# Minibinder replacements against galactoside O-acetyltransferase

Target, galactoside O-acetyltransferase: MAGYQVGEQVYIGEDLIVIDELDDRRRVRIGNRVSIAERVTLIVSSNANNSKIRPFVKERHGHVEIDDDAWLGTGCIIFPDVKVGKGAVVGAGAVVTKDVPDYTVVVGVPAKPIKKLNIPE

Starting minibinder: SEYFEIFLALLEANEITEEKLSFLMTQVAAELQASKEEEGPKSEESLVLISMLMTMNELFDEYEAANQ

In silico complex, binder last:
């Protein structure tokens, strides 16, 4: 994660991929005590320059923020302009298209909240 | 991806639903994971699949808003 804003005590599993076609590392922030499992994809910016779907797509340039204590499950995908809130849990394989509230578990494709966590602080 | 083409056909026919979206996006996400392993995560194929996922989500949101 050279050059990205990454907090303390962060675990990053194998094959984390950040899609950032504009190479603007200020658009990604990872807080403290974040755990990112294997094969996670963070989509910061993307376009379809060389594909037949280009007439149907909008170029996306966004920010991705993963707040303190969040857990990103194996193989999940985080869309541009998504904030994964403090203590949020993203289920394995989930495709997160919208912000995840603090202490909320989301699963599925597209990801949906399935419960709130009652974590004593 | 044939699943993206099916999505577009259903959208044009006003037959897309949240359940069908979920199924089709799941298939494209699986293709993306396979492409990351086989072609490389920033390969042309992987980037196109990412764009397809984002487009499916965007078009479905627009479809829902228009049909409210």
């Amino acid at each position: 994660m050279a050059g990205y804003q990454v907090g303390e005590q962060v675990y990053i599993g194998e094959d984390l991929i950040v899609i950032d076609e504009l190479d603007d590392r200020r658009r990604v922030r990872i807080g403290n005590r974040v755990s990112i499992a294997e094969r996670v994809t963070l989509i910061v910016s993307s376009n379809a320059n060389n594909s037949k779907i280009r007439p149907f797509v909008k170029e996306r340039h966004g920010h991705v923020e993963i707040d303190d204590d969040a857990w990103l499950g194996t193989g999940c995908i985080i869309f541009p302009d998504v904030k994964v809130g403090k203590g949020a849990v993203v289920g394995a394989g989930a495709v997160v298209t919208k912000d995840v509230p603090d202490y909320t578990v989301v699963v599925g494709v597209p990801a949906k909240p399935i419960k709130k966590l009652n974590i004593p602080e | 991806s044939e699943y993206f083409e099916i999505f577009l056909a259903l959208l044009e026919a006003n037959e897309i639903t949240e359940e069908k979206l979920s199924f089709l996006m799941t298939q494209v996400a699986a293709e993306l994971q396979a492409s990351k392993e086989e072609e490389g995560p920033k390969s042309e194929e992987s980037l196109v699949l990412i764009s397809m996922l984002m487009t499916m989500n965007e078009l479905f949101d627009e479809y829902e808003a228009a049909n409210q």

The structures here are predictions, and every binding outcome is computed from them rather than measured.

## M25V/A29F/V48T

M25V/A29F/V48T ranks far below the starting design, which remains the parent sequence. Originally, binder Met25 lies against target Val109 and Pro110, Ala29 grazes target Ile77 and Val95, and Val48 meets target Ser51. Phenylalanine may crowd position 29, but the mutant has no reliable pose to confirm this.

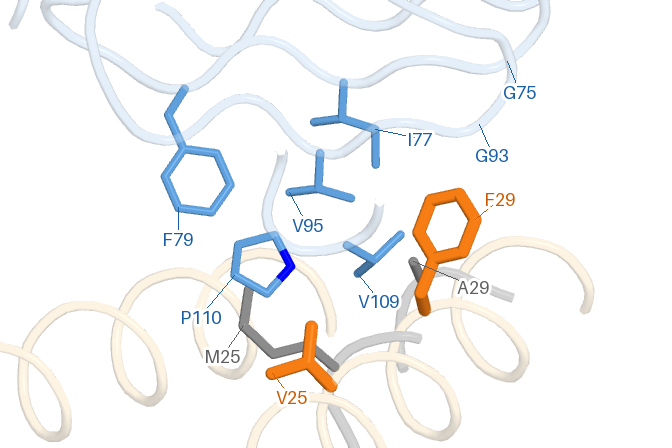
A29F and M25V near target Ile77, Val95, Val109 and Pro110, with old side chains gray, new ones orange and target residues blue. Dashes in these pictures mark polar contacts in a single prediction; the text goes by what most predictions agree on, which may be fewer bonds.

## S51N/M54L

S51N/M54L is predicted to improve binding and becomes the parent sequence. In helix 3, Leu54 keeps methionine's packing against target Ile43, Phe79 and Pro80, though not Arg60. Asn51 only brushes target Asn47, whose backbone the serine hydrogen-bonded. Leucine may suit the nonpolar patch through its lower flexibility, although neither replacement is tested alone.

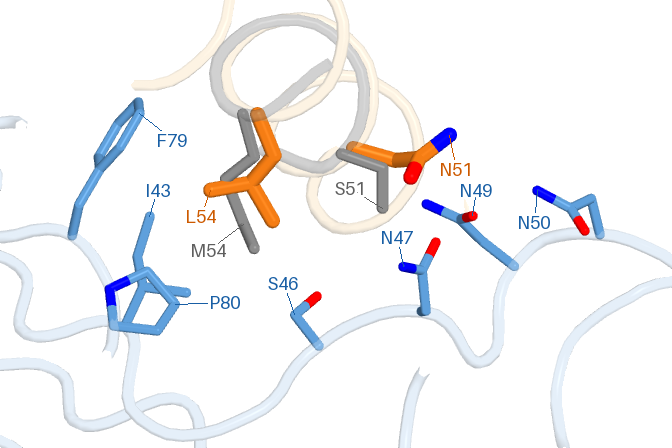
M54L and S51N beside target Ile43, Asn47, Phe79 and Pro80.

## S22V/L53F/E58W

This mutant ranks much lower, and no dependable pose emerges. Valine lacks the hydroxyl that lets binder Ser22 bond to the target's Val109 backbone, and tryptophan cannot reproduce Glu58's salt bridge to target Arg60. Position 53 also gains bulk beside target Phe79. Any of these could contribute.

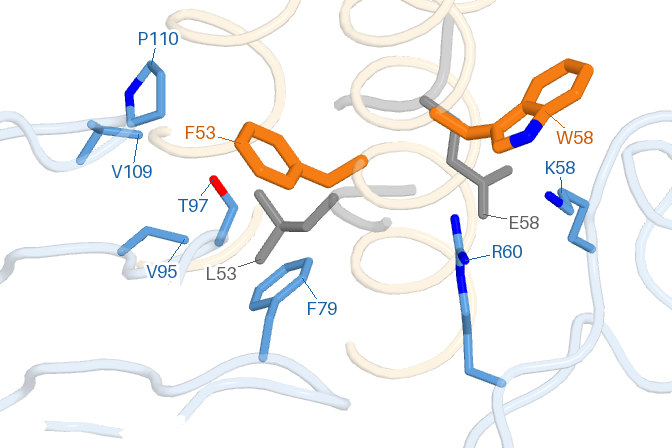
L53F and E58W with target Arg60, Phe79 and Val95.

## M25H/K36M/K42V

M25H/K36M/K42V is predicted to be very damaging. In the parent sequence, Met25 rests on target Pro110, Lys36 hydrogen-bonds to target Thr41 and the Arg39 backbone, and loop residue Lys42 lies along target Ile19. The mutant's placement is too uncertain to show which change matters.

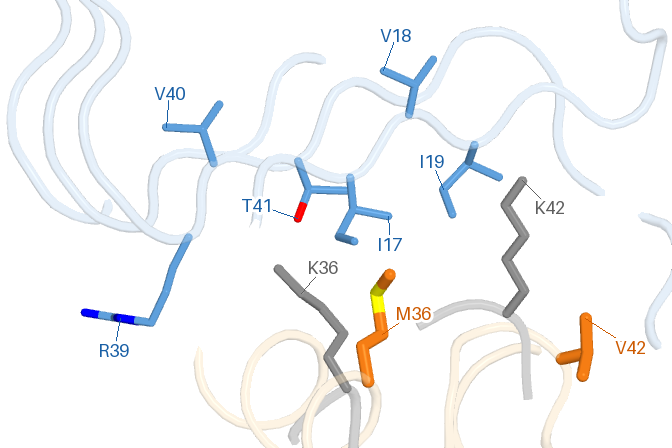
K36M and K42V laid onto the earlier design's pose, near target Ile19, Arg39 and Thr41.

## L21D/K42V/L54Y

L21D/K42V/L54Y is a far poorer predicted binder, without a trustworthy pose. Aspartate puts charge where binder Leu21 covered target Pro110, and tyrosine adds a large ring where Leu54 met target Phe79. K42V, shortening the side chain beside target Ile19, is shared with the previous mutant, making it a suspect but not a proven cause.

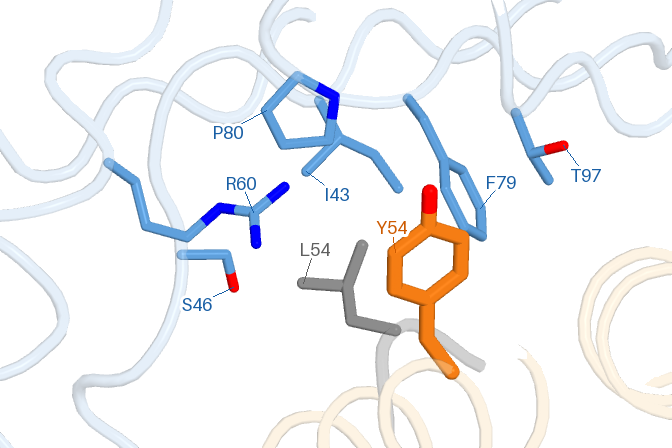
L54Y laid onto the earlier design's pose, among target Ile43, Phe79 and Pro80.

## N51D/E58V

N51D/E58V leaves the ranking about level, and the parent sequence stays. Binder Asp51 exchanges a glancing contact for a hydrogen bond to target Ser46 and packing on Ile53, while Val58 gives up the salt bridge to target Arg60. Gain and loss may cancel, or both may be small.

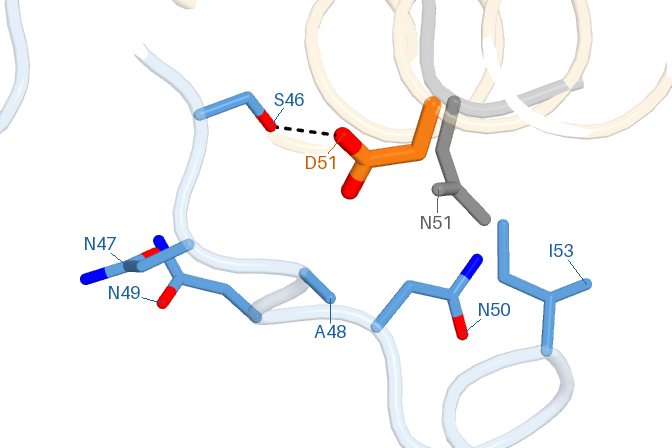
N51D beside target Ser46, Asn47 and Ile53.

## L32I/E44F/L54Q

With L32I/E44F/L54Q, the modelled interaction gets weaker. Binder Ile32 skims target Ile77 as leucine did, and Phe44 gains a contact with target Ser51. Gln54 reaches target Arg60 and hydrogen-bonds to Ser46 but leaves Pro80. A polar amide on this largely nonpolar patch may cost more than the new contacts return.

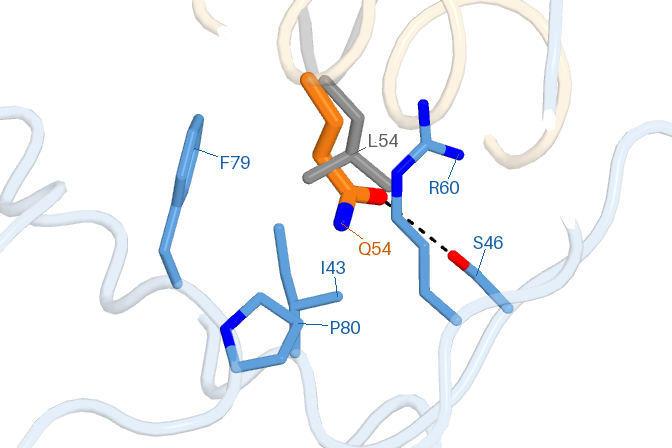
L54Q with target Ile43, Ser46, Arg60 and Phe79.

## K42M/E44D/L54F

K42M/E44D/L54F ranks lower. Binder Met42 keeps target Ile19 and adds Glu21, Asp44 stays unengaged, and Phe54 adds target Arg60 to leucine's partners. Elsewhere, binder Met25 shifts from target Pro110 to Val109, and Lys36 loses its bond to the target's Arg39 backbone. The larger ring may displace the binder.

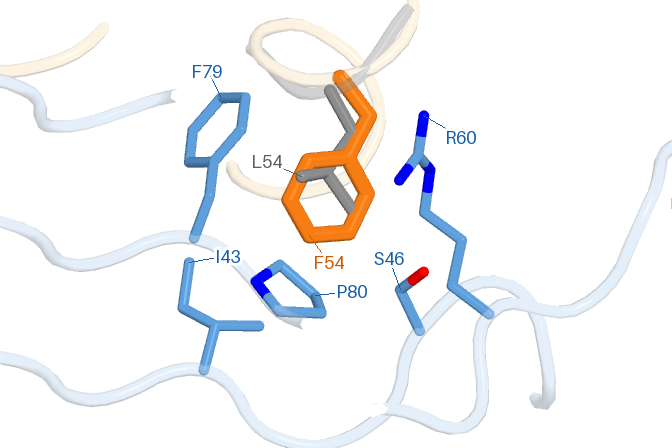
L54F among target Ile43, Arg60, Phe79 and Pro80.

## Q33N/K36I/N51E

Q33N/K36I/N51E is predicted to be tolerated, with no real change, and is not kept. Binder Glu51 gains hydrogen bonds to target Ser46 and the Asn47 backbone, plus a salt bridge to Arg60. In helix 2, the shorter Asn33 loses glutamine's bond to the target's Gly75 backbone, and Ile36 trades lysine's hydrogen bonds for packing on target Ile17. These effects may offset each other.

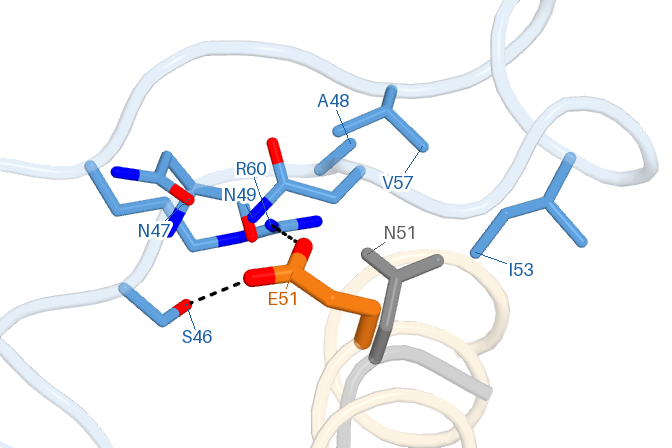
N51E near target Ser46, Asn47, Ile53 and Arg60.

## L21I/Q33L

L21I/Q33L is predicted to impair binding. Binder Ile21 no longer holds target Pro110, perhaps because it branches closer to the backbone. Leu33 leans on target Arg39 but has no side-chain donor for the Gly75 backbone. Either loss could account for the decline.

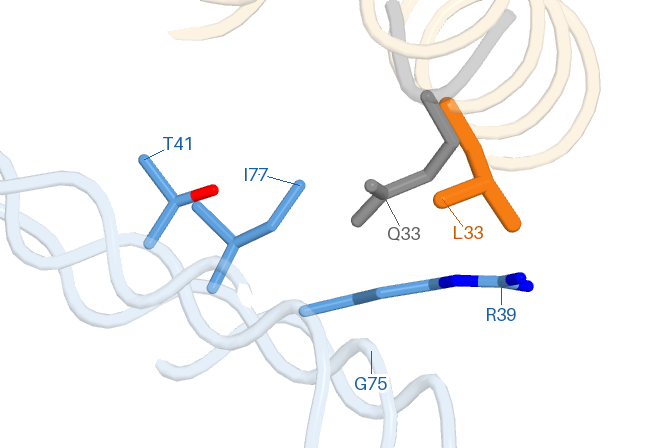
Q33L with target Arg39 and Gly75.

## Q33F/V48Y/N57T

This combination is a poorer predicted binder. Phe33 also exchanges the target Gly75 bond for packing on Arg39, and binder Lys36 loses its bond to that arginine's backbone. Tyr48 newly reaches target Ile53, while Thr57 retains target Phe79 and Thr97. The added aromatic packing apparently fails to compensate for the lost hydrogen bonds.

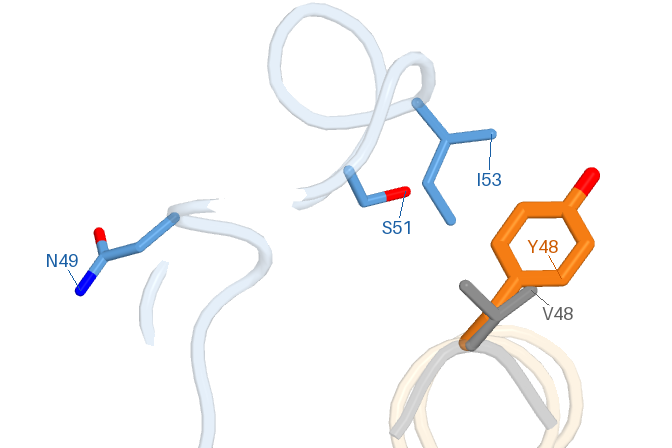
V48Y near target Ser51 and Ile53.

## P41W/I50M

The modelled interaction weakens with P41W/I50M. Binder Trp41 extends proline's contact from target Ile17 to Ile19, and Met50 adds target Ser46 to Ile19 and Ile43. Binder Lys36 gains target Ile17 but loses the Arg39 backbone bond. Proline's rigidity may help shape the loop, though the contacts leave the cause unclear.

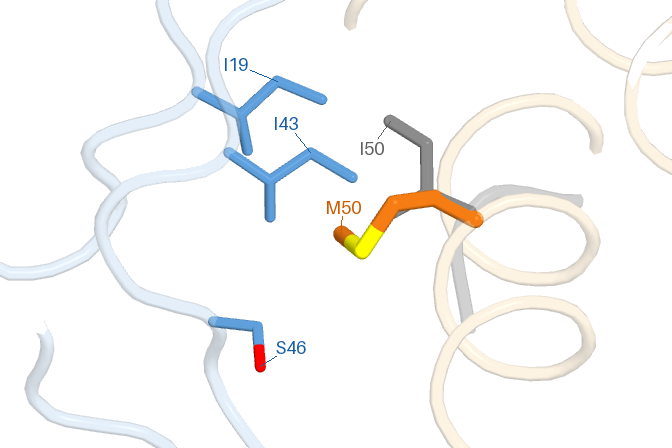
I50M beside target Ile19, Ile43 and Ser46.

## K36M/V48A/Q68N

K36M/V48A/Q68N ranks higher and becomes the parent sequence. Binder Met36 replaces lysine's hydrogen bonds with nonpolar packing on target Ile17, Ala48 gains target Asn50, and terminal Asn68 stays unengaged. Binder Asn51 now bonds to the target's Asn47 backbone, and Asp61 pairs with target Lys98. Credit cannot be divided, but K36M alone seems unlikely to explain the earlier M25H/K36M/K42V result.

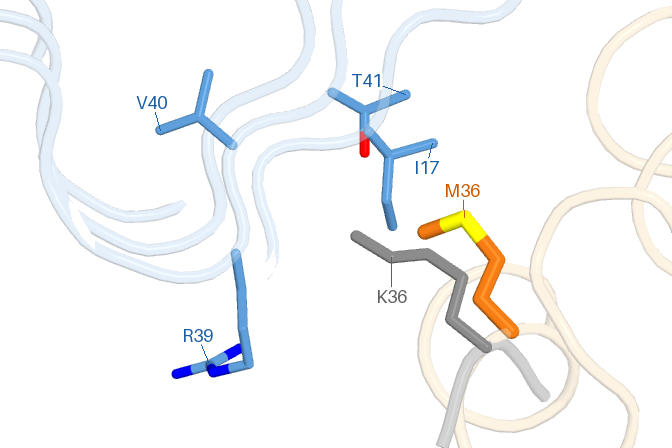
K36M with target Ile17, Arg39 and Thr41.

## L21R/S22L/E58V

L21R/S22L/E58V is predicted to impair binding severely. Binder Arg21 packs against target Pro110 but brings positive charge close to Lys112, and Leu22 loses the bond to the target's Val109 backbone. Target Arg60 loses its links to binder residues 51, 55 and 58, and the Lys98 salt bridge disappears. Since E58V was tolerated alongside N51D, the helix 2 replacements look more suspect.

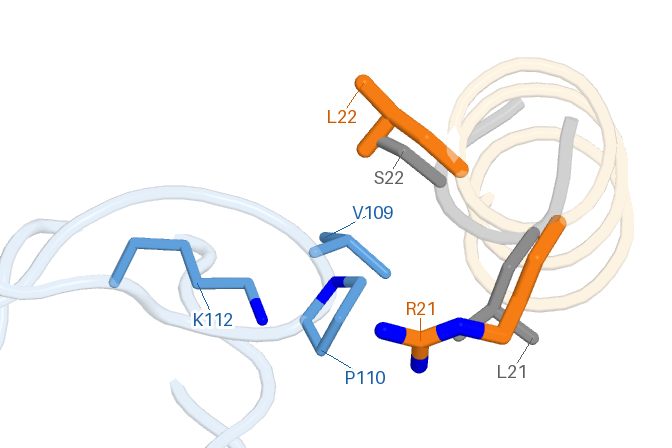
S22L and L21R facing target Val109, Pro110 and Lys112.

## F4R/L8K/L53Q

F4R/L8K/L53Q ranks far lower and cannot be placed with confidence. In the parent sequence, Phe4 and Leu8 of helix 1 cover target Ile53 and Phe56, while Leu53 meets target Phe79. Charged or polar side chains are probably poor partners for these hydrophobic surfaces.

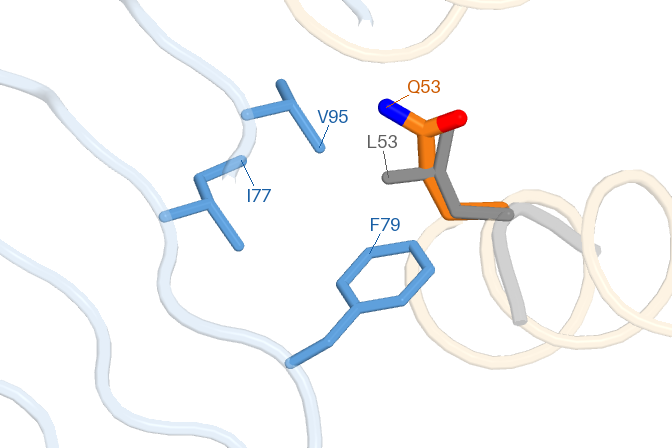
L53Q near target Ile77, Phe79 and Val95.

## F4I/T26M/P41R

F4I/T26M/P41R is predicted to be damaging. Binder Ile4 retains target Ile53, Met26 packs more fully on target Val109, and Arg41 keeps target Ile17 while reaching Arg39 and bonding to the Asp15 backbone. However, binder Asn51 and Thr55 lose their hydrogen bonds to target Arg60, suggesting that the local gains come with a less favorable overall fit.

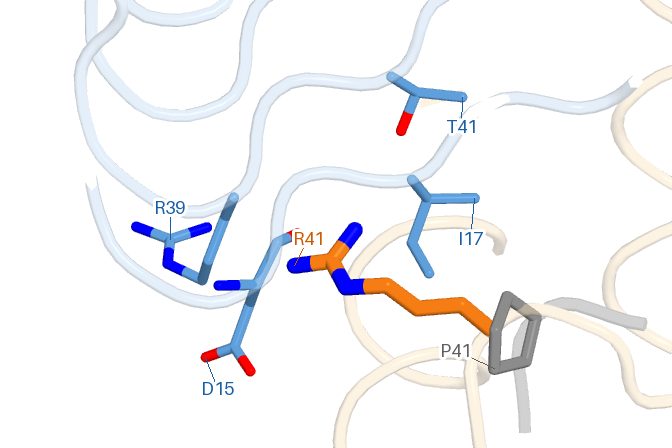
P41R with target Asp15, Ile17 and Arg39.

## E2R/Q33K/E37R

The modelled interaction gets stronger with E2R/Q33K/E37R, which becomes the parent sequence. Binder Lys33 preserves the bond to the target's Gly75 backbone and lays its long chain against Ile77, a plausible benefit. Arg2 makes no lasting contact, and the previously unengaged position 37 now places arginine near the like-charged target Arg39. No replacement is isolated, so each need not be helpful.

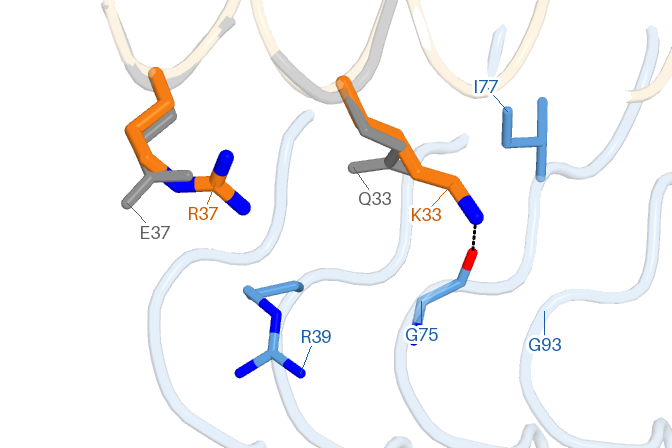
Q33K and E37R near target Arg39, Gly75 and Ile77.

## A9E/N14G/S35A

A9E/N14G/S35A ranks about the same, so the parent sequence is retained. None of these binder positions steadily contacts the target before or after replacement, which fits the neutral outcome.

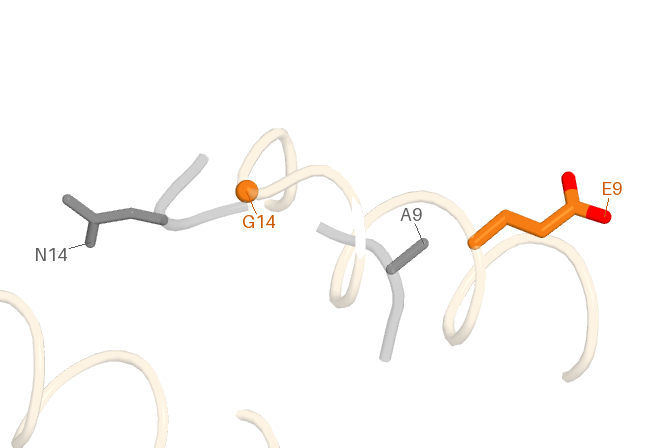
A9E and N14G, with no target residue close enough to draw.

## F4V/L54E/N57S

F4V/L54E/N57S is a poorer predicted binder. The smaller Val4 loses target Ile53, and Ser57 keeps target Phe79 but loses Thr97. Glu54 hydrogen-bonds to target Ser46 while leaving Ile43, Arg60 and Pro80. Binder Asn51 and Thr55 also release target Arg60. Reduced packing probably contributes, despite a new salt bridge from binder Glu64 to target Lys112.

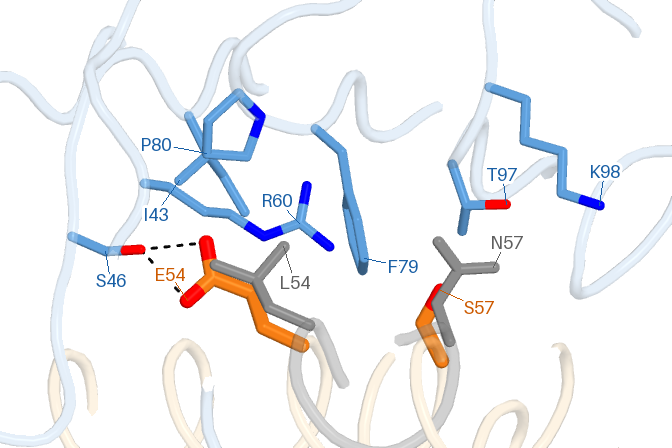
L54E and N57S among target Ile43, Ser46, Phe79 and Thr97.

## What the target favors

The best design combines S51N/M54L, K36M/V48A/Q68N and E2R/Q33K/E37R. It ranks far above the start and has a confidently predicted interface.

Final sequence: SRYFEIFLALLEANEITEEKLSFLMTQVAAELKASMREEGPKSEESLALINMLLTMNELFDEYEAANN

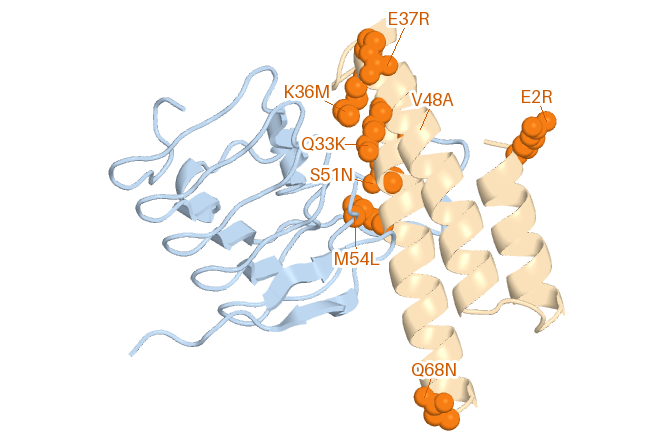
The final complex, with the target pale blue, the binder pale orange and side chains that differ from the start as orange spheres.

The predictions favor medium-sized aliphatic side chains on helix 3, with Ile50, Leu53 and Leu54 covering the target surface formed by Ile19, Ile43, Phe79 and Pro80. Mutants with aromatic or polar residues at 54 all rank lower, though each carries other replacements. Nonpolar packing continues from binder Phe4, Leu8 and Met52 to target Ile53 and Phe56, from binder Leu21 to target Pro110, and from binder Met36 and Pro41 to target Ile17.

Polar positions complete the modelled interface. Binder Ser22 and Lys33 bond to the target backbone at Val109 and Gly75, and the preference appears to be a small hydroxyl at 22 and a long donor at 33. Binder Asn51, Thr55 and Glu58 engage target Arg60, while Asp61 pairs with target Lys98. Acidic residues at 51 appear tolerated, and the Glu58 salt bridge is dispensable in one mutant.

The predictions argue against charge on the hydrophobic patches, arginine at 21 near target Lys112, nonpolar residues at 22 or 33, and replacing Pro41. Extra bulk or additional contacts do not by themselves make a better predicted binder.